Researcher: This site on a Streptococcus phosphatase mixes aromatic rings with acidic side chains, so a binder has to cover greasy surface while accommodating charge. How does a 70-residue minibinder handle that?

The target is: MTAFIWDLDGTLIDSYEAIMEALEATYRAFDFQDWDKEAIHAYILKESVGQLLEKKAGETGTSLAQLKAFFNDEQTKRDDKIKLLPSSKEALAFADKEGIQQFMYTHKGASTQAVLENLGIKSYFTEILTGASGFERKPHPEGIYYLMDKYKLNPHDTYYIGDRKLDVEVAKNAGIRSINLTQESSPINQKIQDLRDLETLFTK

The starting binder is: GFEEFLEEYRRLEDKEPLKAFFLFSKIYKEYPEELKEFLKKKFPEYEELPEGGKMYYTLRMMKEVLKEER

Co-folded model of the target and the binder:
Amino acid sequence: MTAFIWDLDGTLIDSYEAIMEALEATYRAFDFQDWDKEAIHAYILKESVGQLLEKKAGETGTSLAQLKAFFNDEQTKRDDKIKLLPSSKEALAFADKEGIQQFMYTHKGASTQAVLENLGIKSYFTEILTGASGFERKPHPEGIYYLMDKYKLNPHDTYYIGDRKLDVEVAKNAGIRSINLTQESSPINQKIQDLRDLETLFTK
Amino acid sequence: GFEEFLEEYRRLEDKEPLKAFFLFSKIYKEYPEELKEFLKKKFPEYEELPEGGKMYYTLRMMKEVLKEER
């Protein structure tokens, strides 16, 4: 049985504005003097918000736990700015119609379920793993292993769908396949231009 | 220790799968040599597992050994 494990930010939802505003608020609250919106945006697209916060904690001596908690709270206050990407609902509905079992694995915090409910897509997911679920962060495959074991997923027919290098990496580490909006195709990754491409890839 | 955590894993496996999984994750990280010795007789190929998926296949091997001990 085919299974999809979905990333959220940048894959199904556009959360750029909420994330950048939460980061700016975090820099202000901790009095970091080096706010640079364009550089930080480029950094988190290449690396991650998590890596940025680790970097700032190390540079400033600030508690990483405090930075993460503050950022997550600020992001949650801005959840109303989050919108579906254009093809998200169509892709989820296609997979549902094809009998593909769907899961979510995201770093987004505890507000994830409320956001998904508000956007009308929560019911597509058999289980939703978040930053609050307690798993090691991507590219560590711990959350994927949990889903594979619990739901008896076939590694050769399970796909992690994401938009960043980190997402291909977690799939590789887990021994599953990858579908990715930005990363070049490889033996384990299929690049797609748009989520509607899933219809071509998975139509019988 | 290892044996105590392994017994707890058995108790949790069917009732609280998330807790059981986190306990396995702890065993995998903290007791790699004990886990290797536990699996070695039935799965001598354990140390030859590929990097991708290794923790997952370790979990499957551990569950298989535990099933046979019932």

Modeller: All structures and effects here are computed rather than measured, by comparing predicted interfaces. At the start, the binder's second helix lies against target F135, E142, Y145 and Y146, and its fourth against Y145, M148 and D149. Each mutant is compared with the baseline, meaning the best design so far.

Researcher: Will the target be bound less tightly after F21V?

Modeller: Yes, less tightly, by prediction. Binder F21 nestles among target F135, E142, Y145 and Y146. The mutant has no reliable placement, but valine is plausibly too short to fill that space. F21 stays.

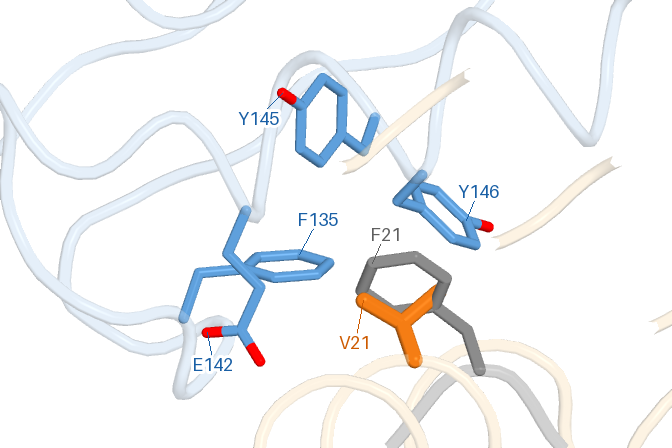
F21V beside target F135, E142, Y145 and Y146, with the old side chain gray, the new one orange and target residues blue. Each close-up shows one of several predicted models, with close polar atoms joined by dashes; the discussion ignores those that don't recur across predictions.

Researcher: Say whether L18K hurts or helps predicted binding.

Modeller: It helps. Leucine rests against target F135 and Y146. Lysine keeps those contacts and adds a hydrogen bond to the backbone of target S133. Its hydrocarbon stem seems to do leucine's job while its tip reaches a polar partner. L18K joins the baseline.

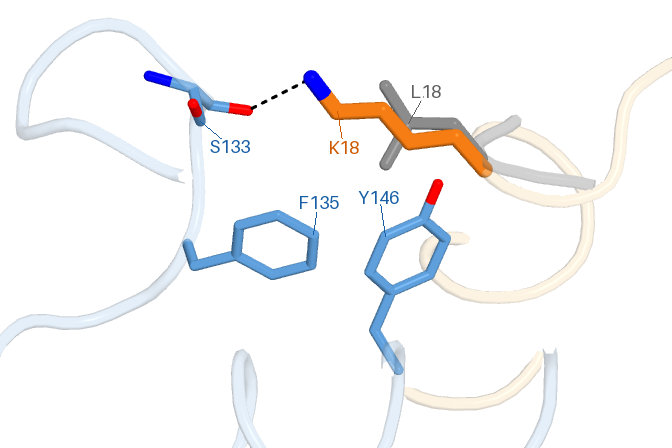
L18K with target S133, F135 and Y146.

Researcher: Does the F22L mutant bind less or more avidly than the baseline?

Modeller: More avidly, as modelled. Phenylalanine touches target G134 and F135, leucine only F135. Losing a contact doesn't explain a gain, though a smaller side chain may sit more comfortably against this target loop. F22L is carried forward.

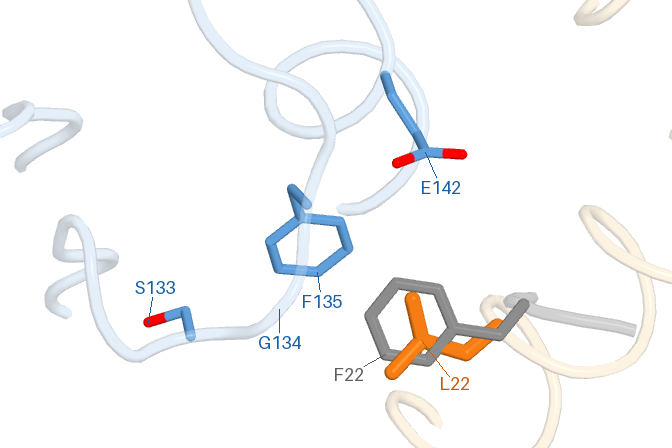
F22L near target S133, G134, F135 and E142.

Researcher: Say whether F21Y raises binding.

Modeller: It doesn't; it lowers predicted binding sharply. Phenylalanine fits against the target's aromatic cluster and E142, whereas the tyrosine mutant cannot be placed with confidence. The added hydroxyl may lack room, or be buried without a partner. The baseline keeps F21.

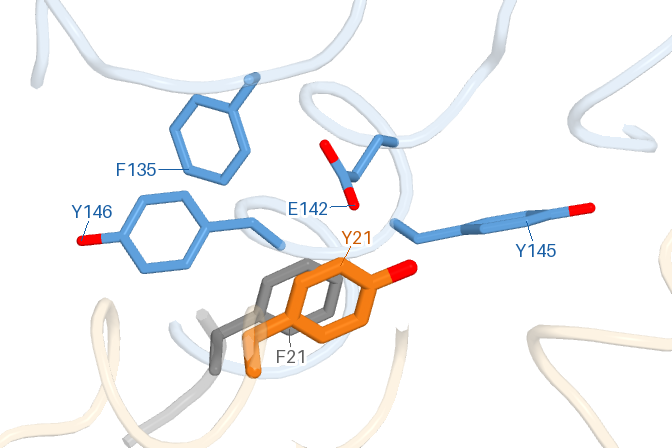
F21Y among target F135, E142, Y145 and Y146.

Researcher: Suppose R60Q were introduced. What would happen to binding?

Modeller: It would be expected to improve. Binder R60, on the fourth helix, forms a salt bridge with target D149, and glutamine makes a hydrogen bond there instead. Binder K63 also pairs with D149, so a neutral donor may serve that acid with less crowding of positive charge. R60Q enters the baseline.

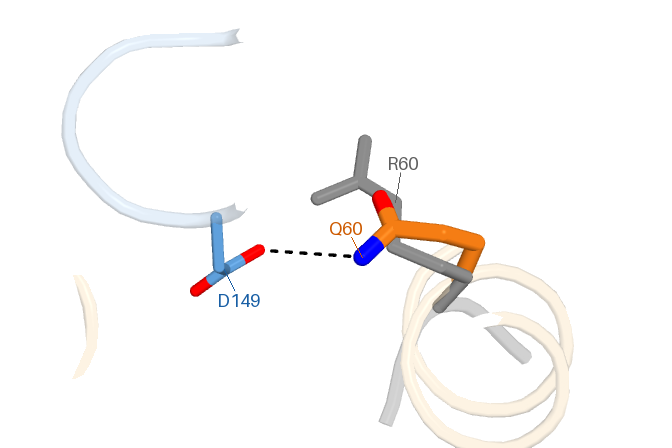
R60Q beside target D149.

Researcher: Say we engineered L22Y into the binder. Gain, loss, or no real change?

Modeller: A large predicted loss. Tyrosine retains leucine's contact with target F135, adds G134 and hydrogen-bonds to the S133 backbone, so the contacts don't explain it. With leucine also ahead of phenylalanine, I infer that a ring is too bulky here. L22 remains.

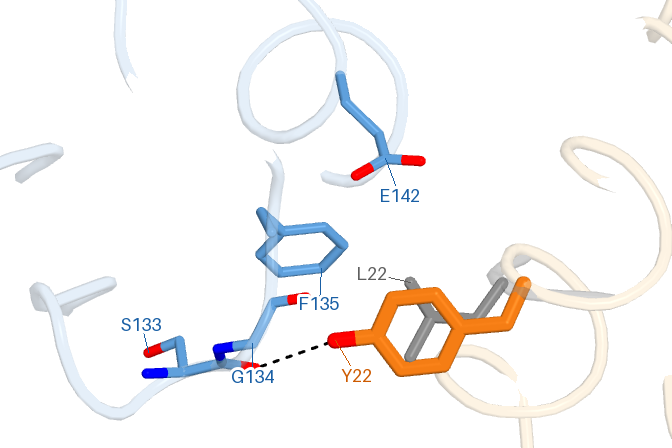
L22Y with target S133, G134, F135 and E142.

Researcher: Will the target be held less tightly after L59D?

Modeller: Yes, far less tightly in the prediction. Binder L59 leans on target D149, and the mutant yields no dependable bound arrangement. Aspartate would put a negative charge beside another, probably trading packing for repulsion. The change is dropped.

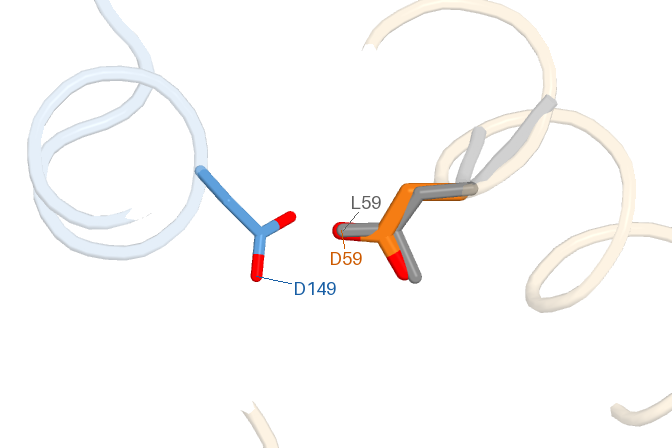
L59D laid onto the earlier design's pose, beside target D149.

Researcher: Does K18R hurt or help?

Modeller: Neither; computed binding is about the same. Lysine bonds to the target's S133 backbone and touches F135 and Y146. Arginine forms a salt bridge with target E127, hydrogen-bonds to S133 and the I128 backbone, and keeps Y146 but loses F135. Binder L22 also picks up target G134. The gains may simply offset the lost packing, and K18 stays.

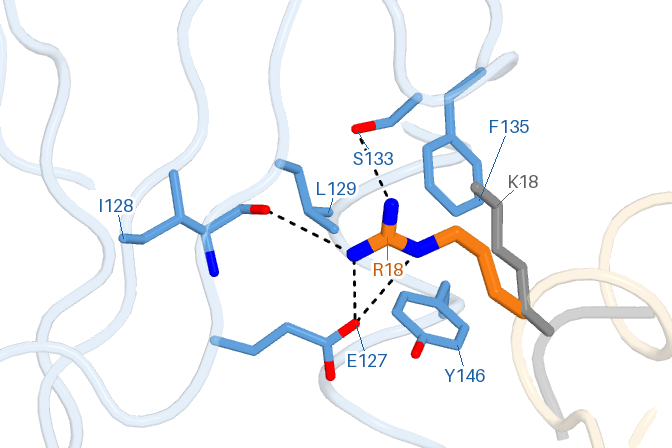
K18R with target E127, I128, S133, F135 and Y146.

Researcher: With R60Q now in place, does F21Y bind less or more avidly than the baseline?

Modeller: Much less avidly, the prediction says again. No trustworthy arrangement replaces phenylalanine's fit against target F135, E142, Y145 and Y146. The change on the other helix apparently does nothing to accommodate the hydroxyl, so F21 is retained.

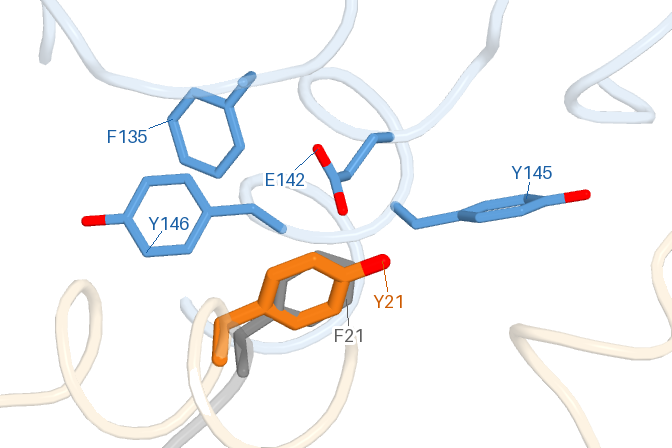
F21Y beside target F135, E142, Y145 and Y146.

Researcher: Does G53L raise binding?

Modeller: It does, as computed. In a binder loop, G53 uses its backbone to hydrogen-bond with target Y145 and the N173 backbone. Leucine gives up those bonds and settles against target Y145, P155 and A174. Covering that nonpolar patch seems worth more than hydrogen bonds that water could also supply. G53L joins the baseline.

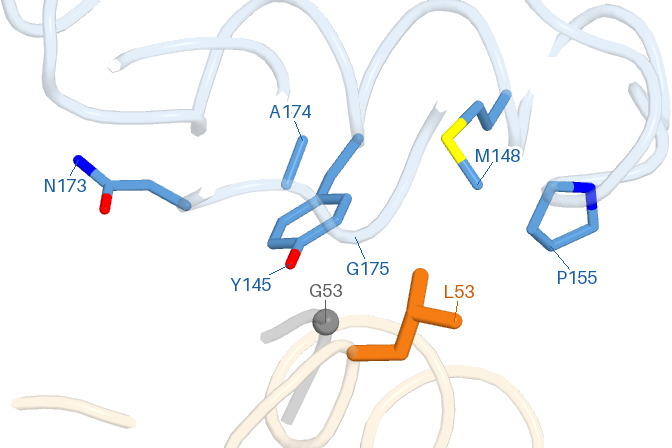
G53L with target Y145, P155, N173 and A174.

Researcher: Suppose K63Q were introduced. What would happen?

Modeller: Predicted binding would weaken greatly. Binder K63 makes a salt bridge with target D149, and the glutamine mutant's position on the target is uncertain. Glutamine suits position 60, but here the charge itself appears to matter. K63 stays.

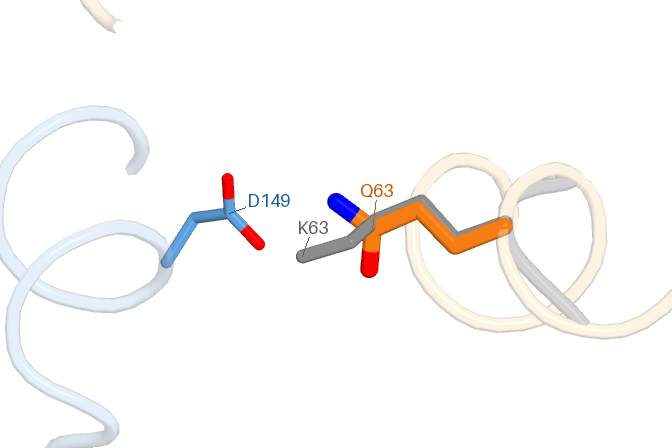
K63Q laid onto the earlier design's pose, near target D149.

Researcher: And with K63F, is it gain, loss, or no real change?

Modeller: A heavy loss in modelled binding. Phenylalanine cannot reproduce the salt bridge to target D149, and no convincing complex emerges. Neither a neutral polar group nor a ring replaces lysine, which supports the inference about charge. The baseline is unchanged.

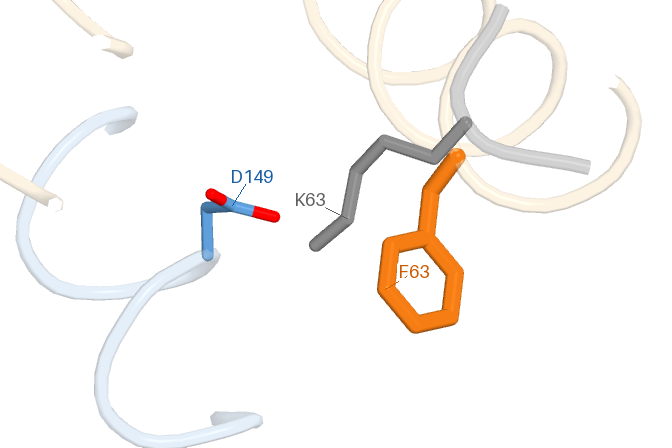
K63F laid onto the earlier design's pose, near target D149.

Researcher: Will the target be bound less tightly after K18F?

Modeller: Yes, much less tightly, by prediction. Lysine lies along target F135 and Y146 and bonds to the S133 backbone, while the mutant's contacts can't be assigned reliably. A ring cannot make that bond, and may also be too wide and rigid for the space. K18 is kept.

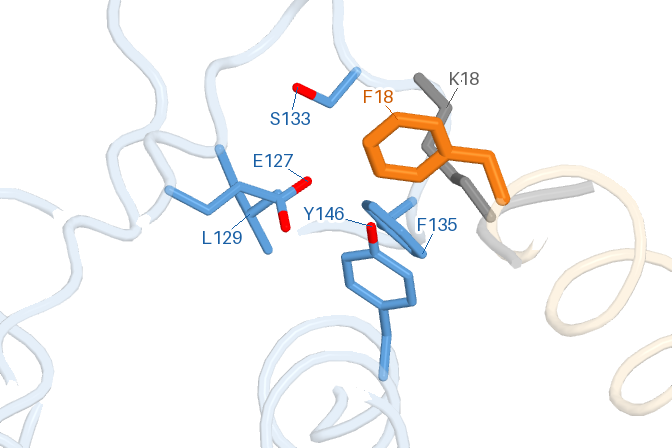
K18F laid onto the earlier design's pose, with target E127, L129, S133, F135 and Y146.

Researcher: Say whether F21E hurts or helps.

Modeller: It hurts predicted binding badly. The mutant has no well-defined placement, but glutamate would remove the ring that meets target F135, Y145 and Y146 and bring an acid close to E142. Both effects probably count against it, and F21 remains.

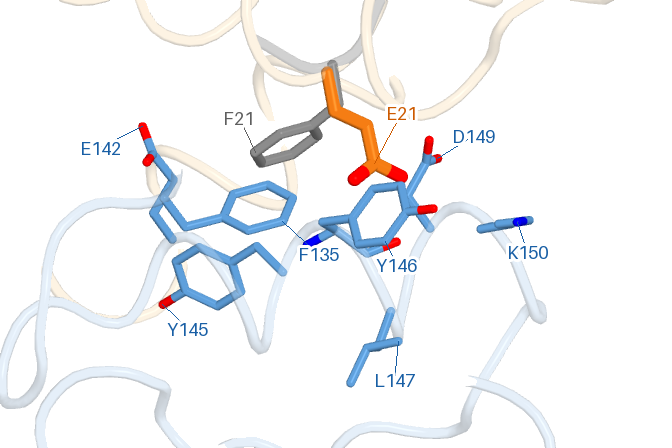
F21E laid onto the earlier design's pose, with target F135, E142, Y145 and Y146.

Researcher: On the present baseline, does F21V bind less or more avidly?

Modeller: Far less avidly, as modelled. Valine reaches target Y146 but loses phenylalanine's contacts with F135, E142 and Y145. Binder K18 also loses its bond to target S133, and binder K29 its salt bridge to target E136. Binder P17 shifts from target K150 to Y146, and binder G52 gains a backbone hydrogen bond with target G175. This suggests that F21 sets how the whole binder sits, and it stays.

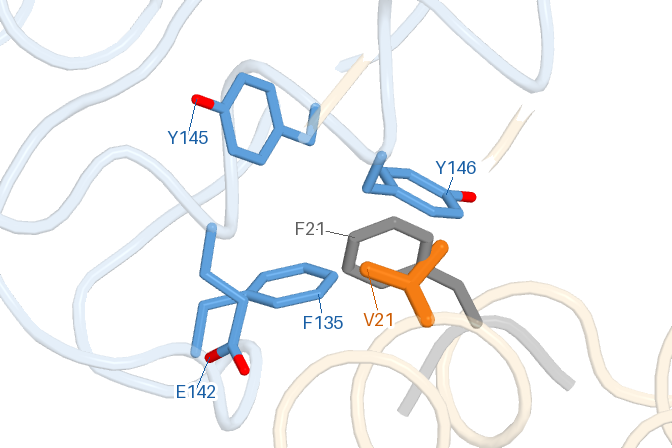
F21V with target F135, E142, Y145 and Y146.

Researcher: Say whether K18E raises binding.

Modeller: It doesn't; computed binding falls steeply. Glutamate still touches target F135 and Y146, but lacks lysine's bond to the S133 backbone and lies near target E127. Repulsion is a likely contributor, consistent with positive lysine and arginine faring alike. The change is discarded.

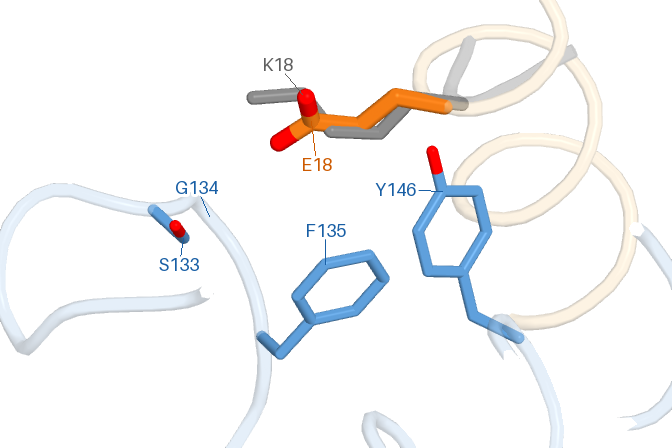
K18E near target S133, G134, F135 and Y146.

Researcher: Suppose M55Q were introduced. What would happen to binding?

Modeller: It would be expected to weaken. Both side chains lie against target Y145, so the contacts alone don't explain it. Methionine's nonpolar end probably suits that ring better than an amide that must shed water. M55 stays.

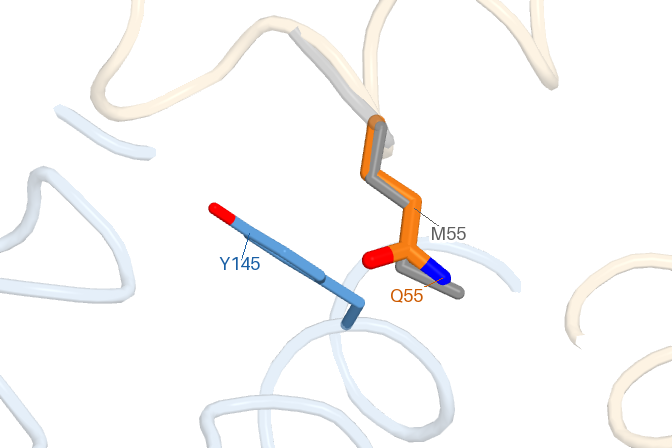
M55Q beside target Y145.

Researcher: Which design is best overall?

Modeller: The one carrying L18K+F22L+G53L+R60Q. It is predicted to bind far better than the start, with a confidently modelled interface.

Its sequence is: GFEEFLEEYRRLEDKEPKKAFLLFSKIYKEYPEELKEFLKKKFPEYEELPEGLKMYYTLQMMKEVLKEER

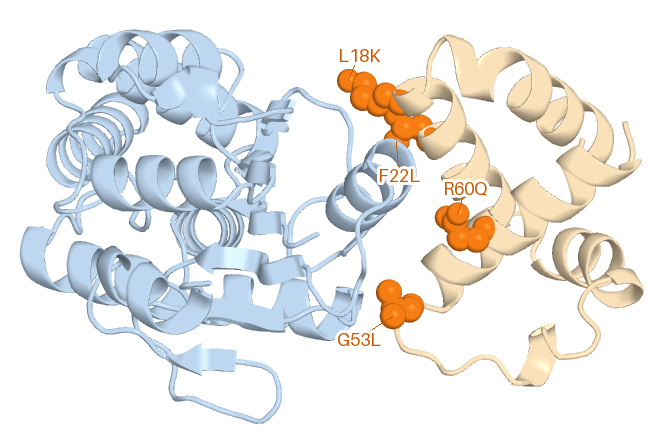
The final complex, with the target pale blue, the binder pale orange and side chains that differ from the start as orange spheres.

Researcher: What does this target want from a binder?

Modeller: On the binder's second helix, the predictions favor phenylalanine at 21, set among target F135, E142, Y145 and Y146. They favor a long, positive side chain at 18, lysine or arginine, and leucine at 22 against target F135. Binder S25 and K29 supply polar partners for target E142 and E136, though no mutant tests them.

In the binder's loop and fourth helix, they favor nonpolar leucine at 53 and methionine at 55 around target Y145, which the untested binder Y56 also covers. Target D149 is best met by leucine at 59, neutral glutamine at 60 and positive lysine at 63.

They disfavor shrinking the side chain at 21 or making it more polar, rings at 18 or 22, acids at 18 or 59, an amide at 55 and losing the charge at 63. Across the site, the predictions appear to reward a matching size and charge more than extra contacts.